Student: The target is an NlpC/P60 domain-containing protein from Actinomycetes: MTAGDLTWPVPDGGWPAWVRDVPYDAARHPLAQTGPIERGANCQRYAYAVVGLFGLEVPPLRSSDLWERGPQVAADELEPLDLVLVNGSAEAYGAHVGVVLGPDAVLHLCAEVGRPAVWGWADLAARERYAVVLGGVRPAGVSPPPDGA

The starting minibinder is: MSEKVREYVERFFGAETAEEMIEILEEMLNELSEEEFLEAMREILKEMPPRQYRKLRMIIFFVLQRWEGASHEEVKRIKRIVFRVMREMEENQ

Here is the predicted structure of the unmutated complex.
Amino acid sequence: MTAGDLTWPVPDGGWPAWVRDVPYDAARHPLAQTGPIERGANCQRYAYAVVGLFGLEVPPLRSSDLWERGPQVAADELEPLDLVLVNGSAEAYGAHVGVVLGPDAVLHLCAEVGRPAVWGWADLAARERYAVVLGGVRPAGVSPPPDGA
Amino acid sequence: MSEKVREYVERFFGAETAEEMIEILEEMLNELSEEEFLEAMREILKEMPPRQYRKLRMIIFFVLQRWEGASHEEVKRIKRIVFRVMREMEENQ
Repeated sequence: MTAGDLTWPVPDGGWPAWVRDVPYDAARHPLAQTGPIERGANCQRYAYAVVGLFGLEVPPLRSSDLWERGPQVAADELEPLDLVLVNGSAEAYGAHVGVVLGPDAVLHLCAEVGRPAVWGWADLAARERYAVVLGGVRPAGVSPPPDGA
Repeated sequence: MSEKVREYVERFFGAETAEEMIEILEEMLNELSEEEFLEAMREILKEMPPRQYRKLRMIIFFVLQRWEGASHEEVKRIKRIVFRVMREMEENQ
């Protein structure tokens, strides 16, 4: 591990198996959530499920509604588990959504890879449709773990 | 605050990796009483800026994943303790 890893807790193991194995499916977006996530998800549904692992709540919103609802976070103030929005322009409509895991680590599900991946900012910037970072949305911690198992 | 609790808090802030933080919290859950663990976590939350509480949520999640093989009663105990920590986080924000 490098010295940079000390600031952001991104462990190699312990993730639920589905986190690596969700196939990309544009039709399985937040407003059309049928079946288990393992059968597929778009970028938003995947990102919301990931932050949900950590007790953070996100309503089933499309990217523009997510951005408008906020709370918005400036691109240079992103923290772990913020939902980052990227697009080919400054417009929130159609923006791609990922989960910030570290200073140069975004966990996301996109059509290009077809499976979840952790990309750096340079990876995103290399794609015209992801080249503009709008900023993020900071989900609220409103769901403590359930009592009992 | 006992010497044992203080030592764990110091070790937690001295950790260099997520894996070390996970191992320290796991050891604390095994070695401390519920109230000693909560005392340690309150001290950690006092010193940690609230903007970093989401990092702690990540660490706690991975600690819980290591408990999947434990008895049903032990899992319930750990989840109750974690619930109390999450409430403290919310109250401090």

Every structure and binding outcome here is predicted, and none is measured. What happens when the binder takes Glu19Leu, Arg57Glu and Arg87Ser?

Tutor: It is predicted to bind far worse. In the parent, Arg57 hydrogen-bonds to the backbone of target Phe54 and rests against target Leu56. Glu19 meets target Pro11, while Arg87 has no steady partner. The variant cannot be placed reliably, perhaps because glutamate cannot donate arginine's hydrogen bond.

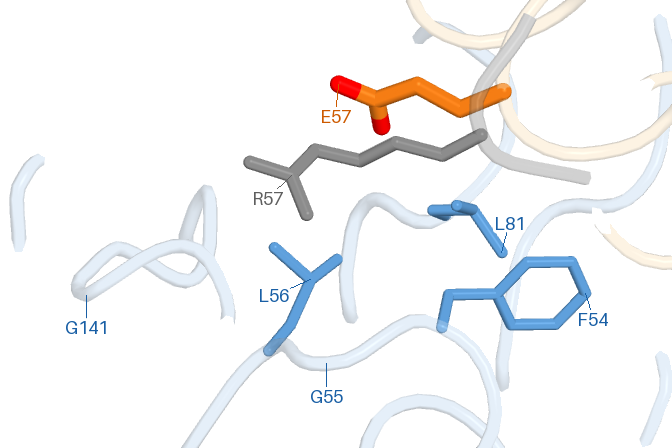
Arg57Glu near target Phe54 and Leu56, with the old side chain gray, the new one orange and target residues blue. Each close-up shows one of several predicted models, with close polar atoms joined by dashes; a bond that most other predictions lack is treated as absent in the text.

Student: What about Glu16Lys, Arg54Tyr and Ile59Asn on the starting design?

Tutor: The modelled interaction gets weaker, with no dependable arrangement. The parent's Arg54 hydrogen-bonds to the backbone of target Pro80, and Ile59 touches target Pro9. Either loss could matter, whereas Glu16 makes no lasting contact.

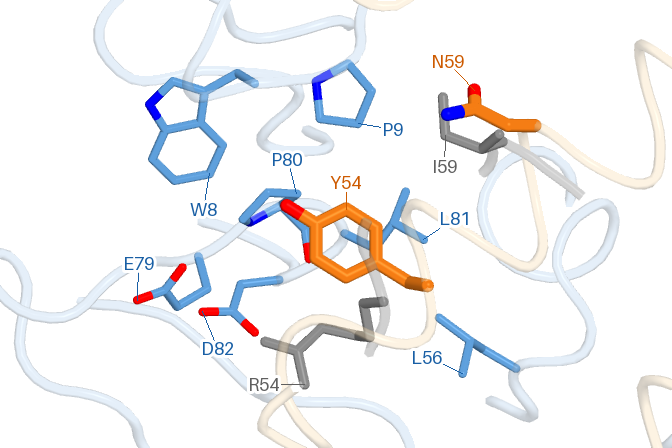
Arg54Tyr and Ile59Asn overlaid on the parent's pose, near target Pro9 and Pro80.

Student: And Met21Phe?

Tutor: Predicted binding is about the same, so the parent stays. In helix 2, phenylalanine lies against target Leu6, which methionine only grazes, and binder Lys79 gains a salt bridge to target Asp147. The extra contact brings no clear benefit.

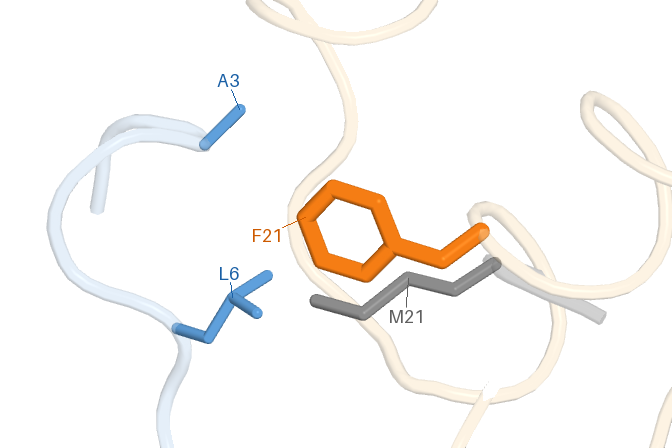
Met21Phe beside target Ala3 and Leu6.

Student: What does Arg54Asp do?

Tutor: It makes the modelled interaction much weaker, leaving the binder's placement uncertain. Arg54 sits near target Arg138, so a negative charge might look attractive. But aspartate is probably too short to reach target Leu81, and its side chain cannot donate the hydrogen bond to target Pro80.

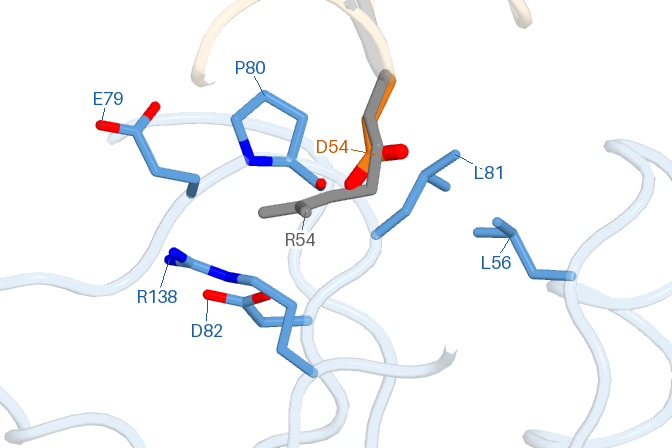
Arg54Asp overlaid on the parent's pose, near target Pro80, Leu81 and Arg138.

Student: How about Arg54Phe, Arg57Glu and Phe61Ile?

Tutor: That variant is predicted to bind far worse, and no convincing complex emerges. It gives up both arginines that bond to the target backbone, plus the ring lying against target Leu53 and Phe54. Their separate costs are unknown.

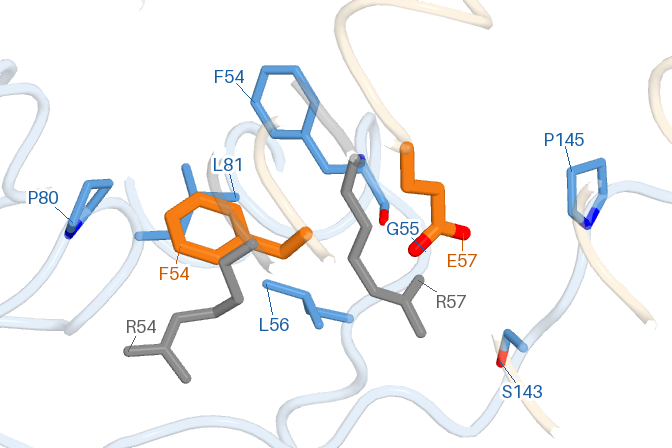
Arg54Phe and Arg57Glu overlaid on the parent's pose, near target Phe54 and Pro80.

Student: And Arg51Gln, Met58Asp and Glu90Asp?

Tutor: Predicted binding is much worse, with no settled position. Arg51 and Glu90 only brush the target, but Met58 nestles among target Pro9, Phe54 and Leu81. Putting a charge in that hydrophobic patch is the likeliest problem.

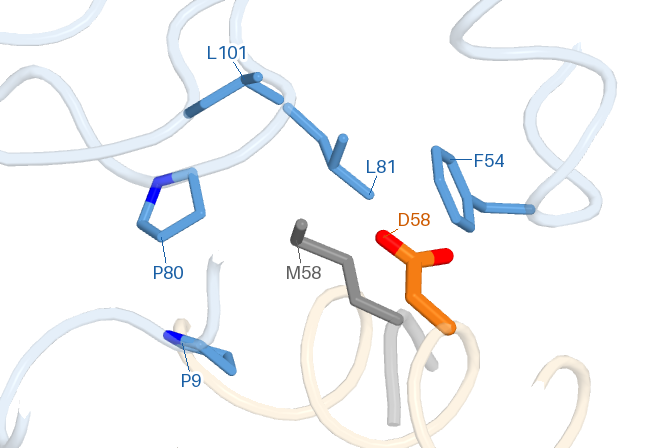
Met58Asp overlaid on the parent's pose, among target Pro9, Phe54 and Leu81.

Student: What comes of Ile59Leu, Phe62Arg and Val75Gln?

Tutor: The modelled interaction weakens sharply, and its geometry is unreliable. The parent's Phe62 covers target Pro11, Gly14, Trp15 and Phe54, a largely nonpolar surface that probably suits arginine poorly. Reshaping Ile59 beside target Pro9 may contribute, while Val75 has no regular target partner.

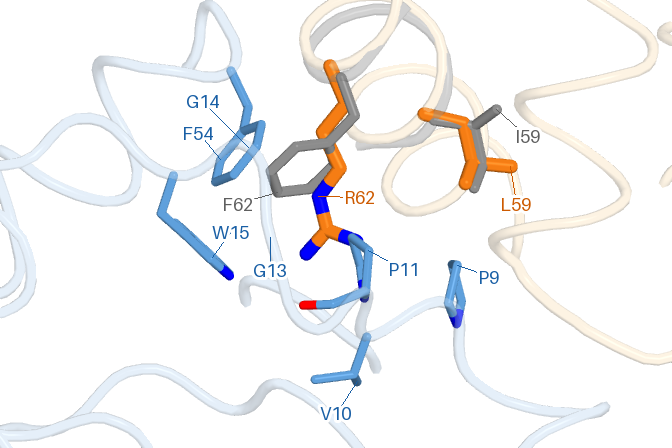
Phe62Arg and Ile59Leu overlaid on the parent's pose, near target Pro9, Trp15 and Phe54.

Student: And Glu16Asp, Arg51Glu and Phe62His?

Tutor: This too is predicted to bind far worse and cannot be placed with confidence. Histidine keeps a ring but may be too polar for that surface. Binder residue 51 also turns negative near target Glu79, which could add repulsion.

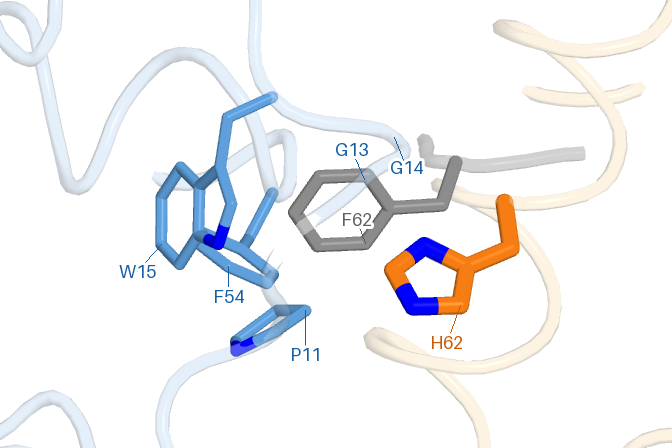
Phe62His near target Pro11, Trp15 and Phe54.

Student: What about Arg57Ile alone?

Tutor: The modelled interaction gets weaker, without a trustworthy pose. Isoleucine offers hydrophobic surface for target Leu56 but no side-chain hydrogen bond for target Phe54. That suggests arginine's reach and polar tip matter.

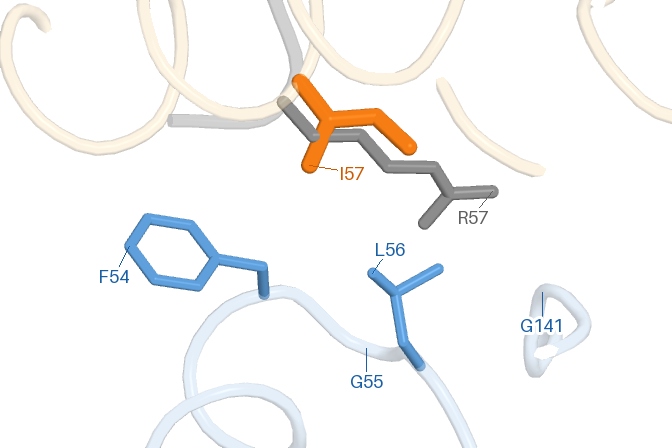
Arg57Ile beside target Phe54, Gly55 and Leu56.

Student: And Phe62Leu?

Tutor: Predicted binding hardly moves, and the parent is kept. Leucine loses target Pro11 but still meets Gly14, Trp15 and Phe54. Hydrophobic character seems more important here than an aromatic ring.

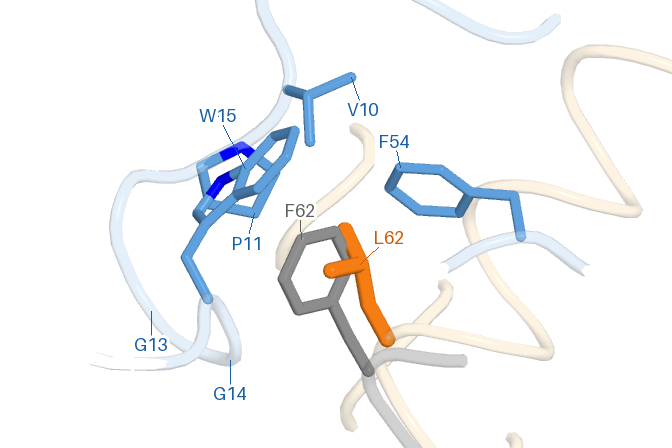
Phe62Leu near target Gly14, Trp15 and Phe54.

Student: How do Glu16Asp, Phe62Tyr and Lys79Ala fare?

Tutor: The design is predicted to bind much worse, with no clear docking position. Tyrosine's hydroxyl may be unwelcome on the nonpolar patch, in line with the arginine and histidine variants, though none was tested alone. Binder Lys79 only skims target Pro146 and Ala149 in the parent.

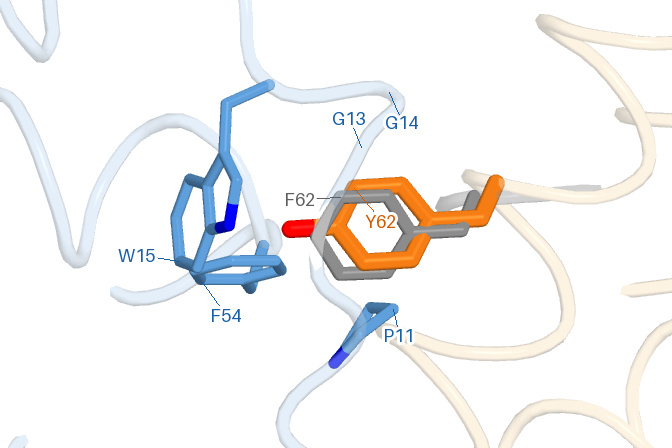
Phe62Tyr overlaid on the parent's pose, near target Pro11, Trp15 and Phe54.

Student: What does Gln52Tyr do?

Tutor: This design is predicted to bind better and becomes the parent. Neither side chain at this helix 4 position holds a steady target contact, so direct contacts do not explain it. The binder shifts, however: Arg54 gains a salt bridge with target Glu79, and Arg57 a hydrogen bond to the backbone of target Gly55. The benefit may be indirect.

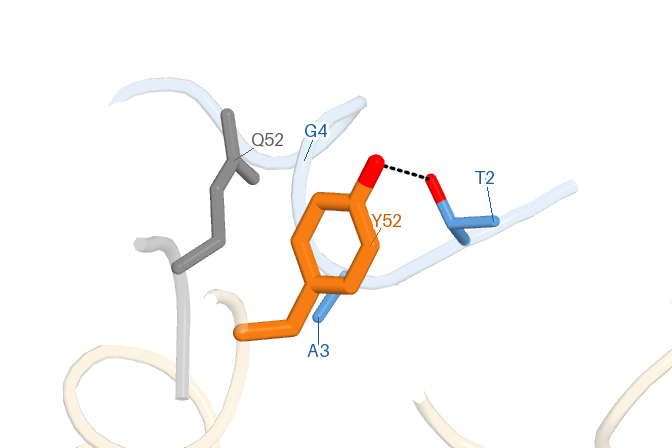
Gln52Tyr with target Thr2, Ala3 and Gly4.

Student: On that parent, what about Lys55Ile, Lys79Met and Asn92Ala?

Tutor: The modelled interaction gets stronger, and all three carry forward. Residue 55 trades a hydrogen bond to the backbone of target Leu6 for nonpolar contact with that residue. Binder Tyr52 now bonds to the backbones of target Met1 and Ala3, and Phe62 reaches target Trp8. Residue 79 still just grazes target Leu53 and residue 92 has no steady partner, so Ile55 is the likeliest contributor, though it is not isolated.

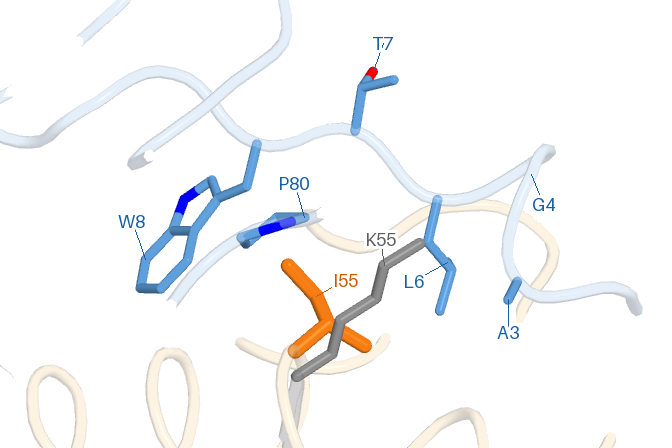
Lys55Ile near target Leu6, Thr7 and Trp8.

Student: And Ala18Ser, Met21Glu and Ile24Val?

Tutor: Predicted binding gets worse, so the parent stays. Residue 21 loses target Met1 and Leu6, plausibly because glutamate suits those greasy side chains poorly. Residue 18 loses its light touch on target Leu6 and Thr7, and residue 24 stays out of contact. Binder Tyr52 also loses its backbone bonds, although Ile55 picks up target Pro80.

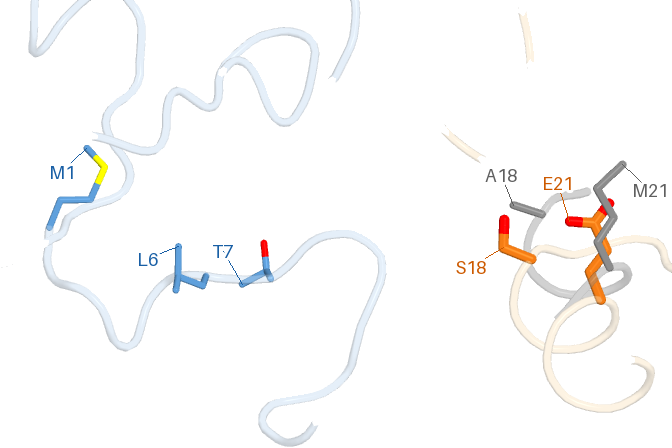
Met21Glu and Ala18Ser near target Met1, Leu6 and Thr7.

Student: What follows from Phe13Leu, Ala70Gly and Met86Ile?

Tutor: This step strengthens the modelled interaction and gives the new parent. Leu13 only brushes target Met1, and neither the other new residues nor the old ones make steady contact. Binder Tyr52 gives up contacts with target Met1, Thr2 and Ala3 and bonds to the backbone of target Gly4, while Ile55 adds target Thr7. The contacts do not reveal which change is responsible.

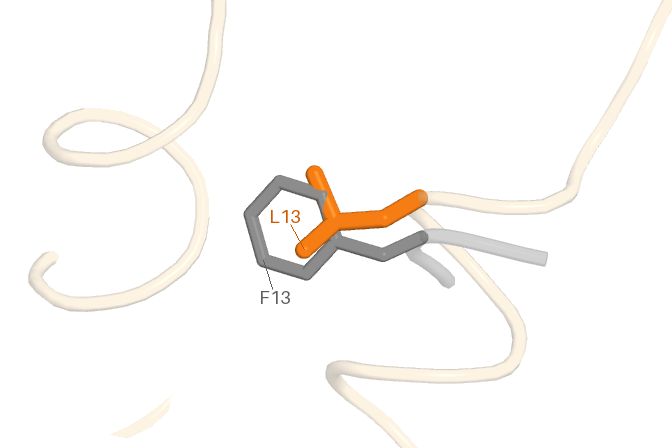
Phe13Leu, with no target residue close enough to be drawn.

Student: And Tyr52Ile?

Tutor: It is predicted to bind worse, so tyrosine stays. Isoleucine touches target Met1 and Ala3, but lacks tyrosine's hydrogen bond to Gly4 and its contact with Leu6. Binder Ile55 also loses target Thr7. Tyrosine's combination of ring and hydroxyl appears useful here.

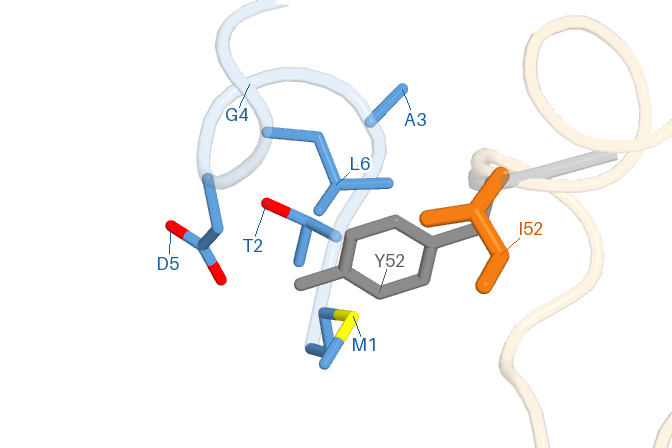
Tyr52Ile near target Met1, Ala3, Gly4 and Leu6.

Student: Which design is best overall?

Tutor: The one carrying Phe13Leu, Gln52Tyr, Lys55Ile, Ala70Gly, Lys79Met, Met86Ile and Asn92Ala. It is predicted to bind far better than the start, with a confidently modelled interface. Its sequence is: MSEKVREYVERFLGAETAEEMIEILEEMLNELSEEEFLEAMREILKEMPPRYYRILRMIIFFVLQRWEGGSHEEVKRIMRIVFRVIREMEEAQ

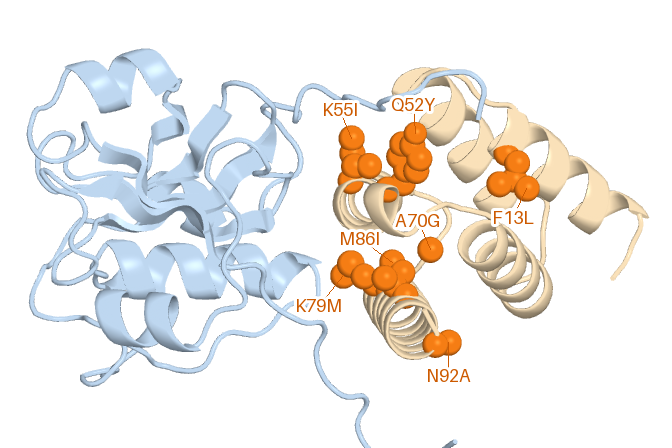
The whole final complex, with the target pale blue, the binder pale orange and side chains that differ from the start as orange spheres.

Student: So what does this target want from a binder?

Tutor: The predictions favor a hydrophobic face on helix 4. Binder Ile55, Met58, Ile59 and Phe62 gather around target Trp8, while Met58, Phe61 and Phe62 meet target Phe54. From helix 2, a nonpolar residue 21 covers target Leu6. In the starting design, phenylalanine is tolerated at 21 and leucine at 62.

Around that core, they favor long side chains that donate hydrogen bonds or pair charges: Tyr52 for the backbone of target Gly4, Arg57 for the backbones of target Phe54 and Gly55, and Arg54 for target Glu79.

The clearest things to avoid are aspartate at binder position 54 and isoleucine at 52 or 57. Polar or charged replacements at 21, 58, 59 and 62 also look unfavorable, though that evidence comes from combined changes.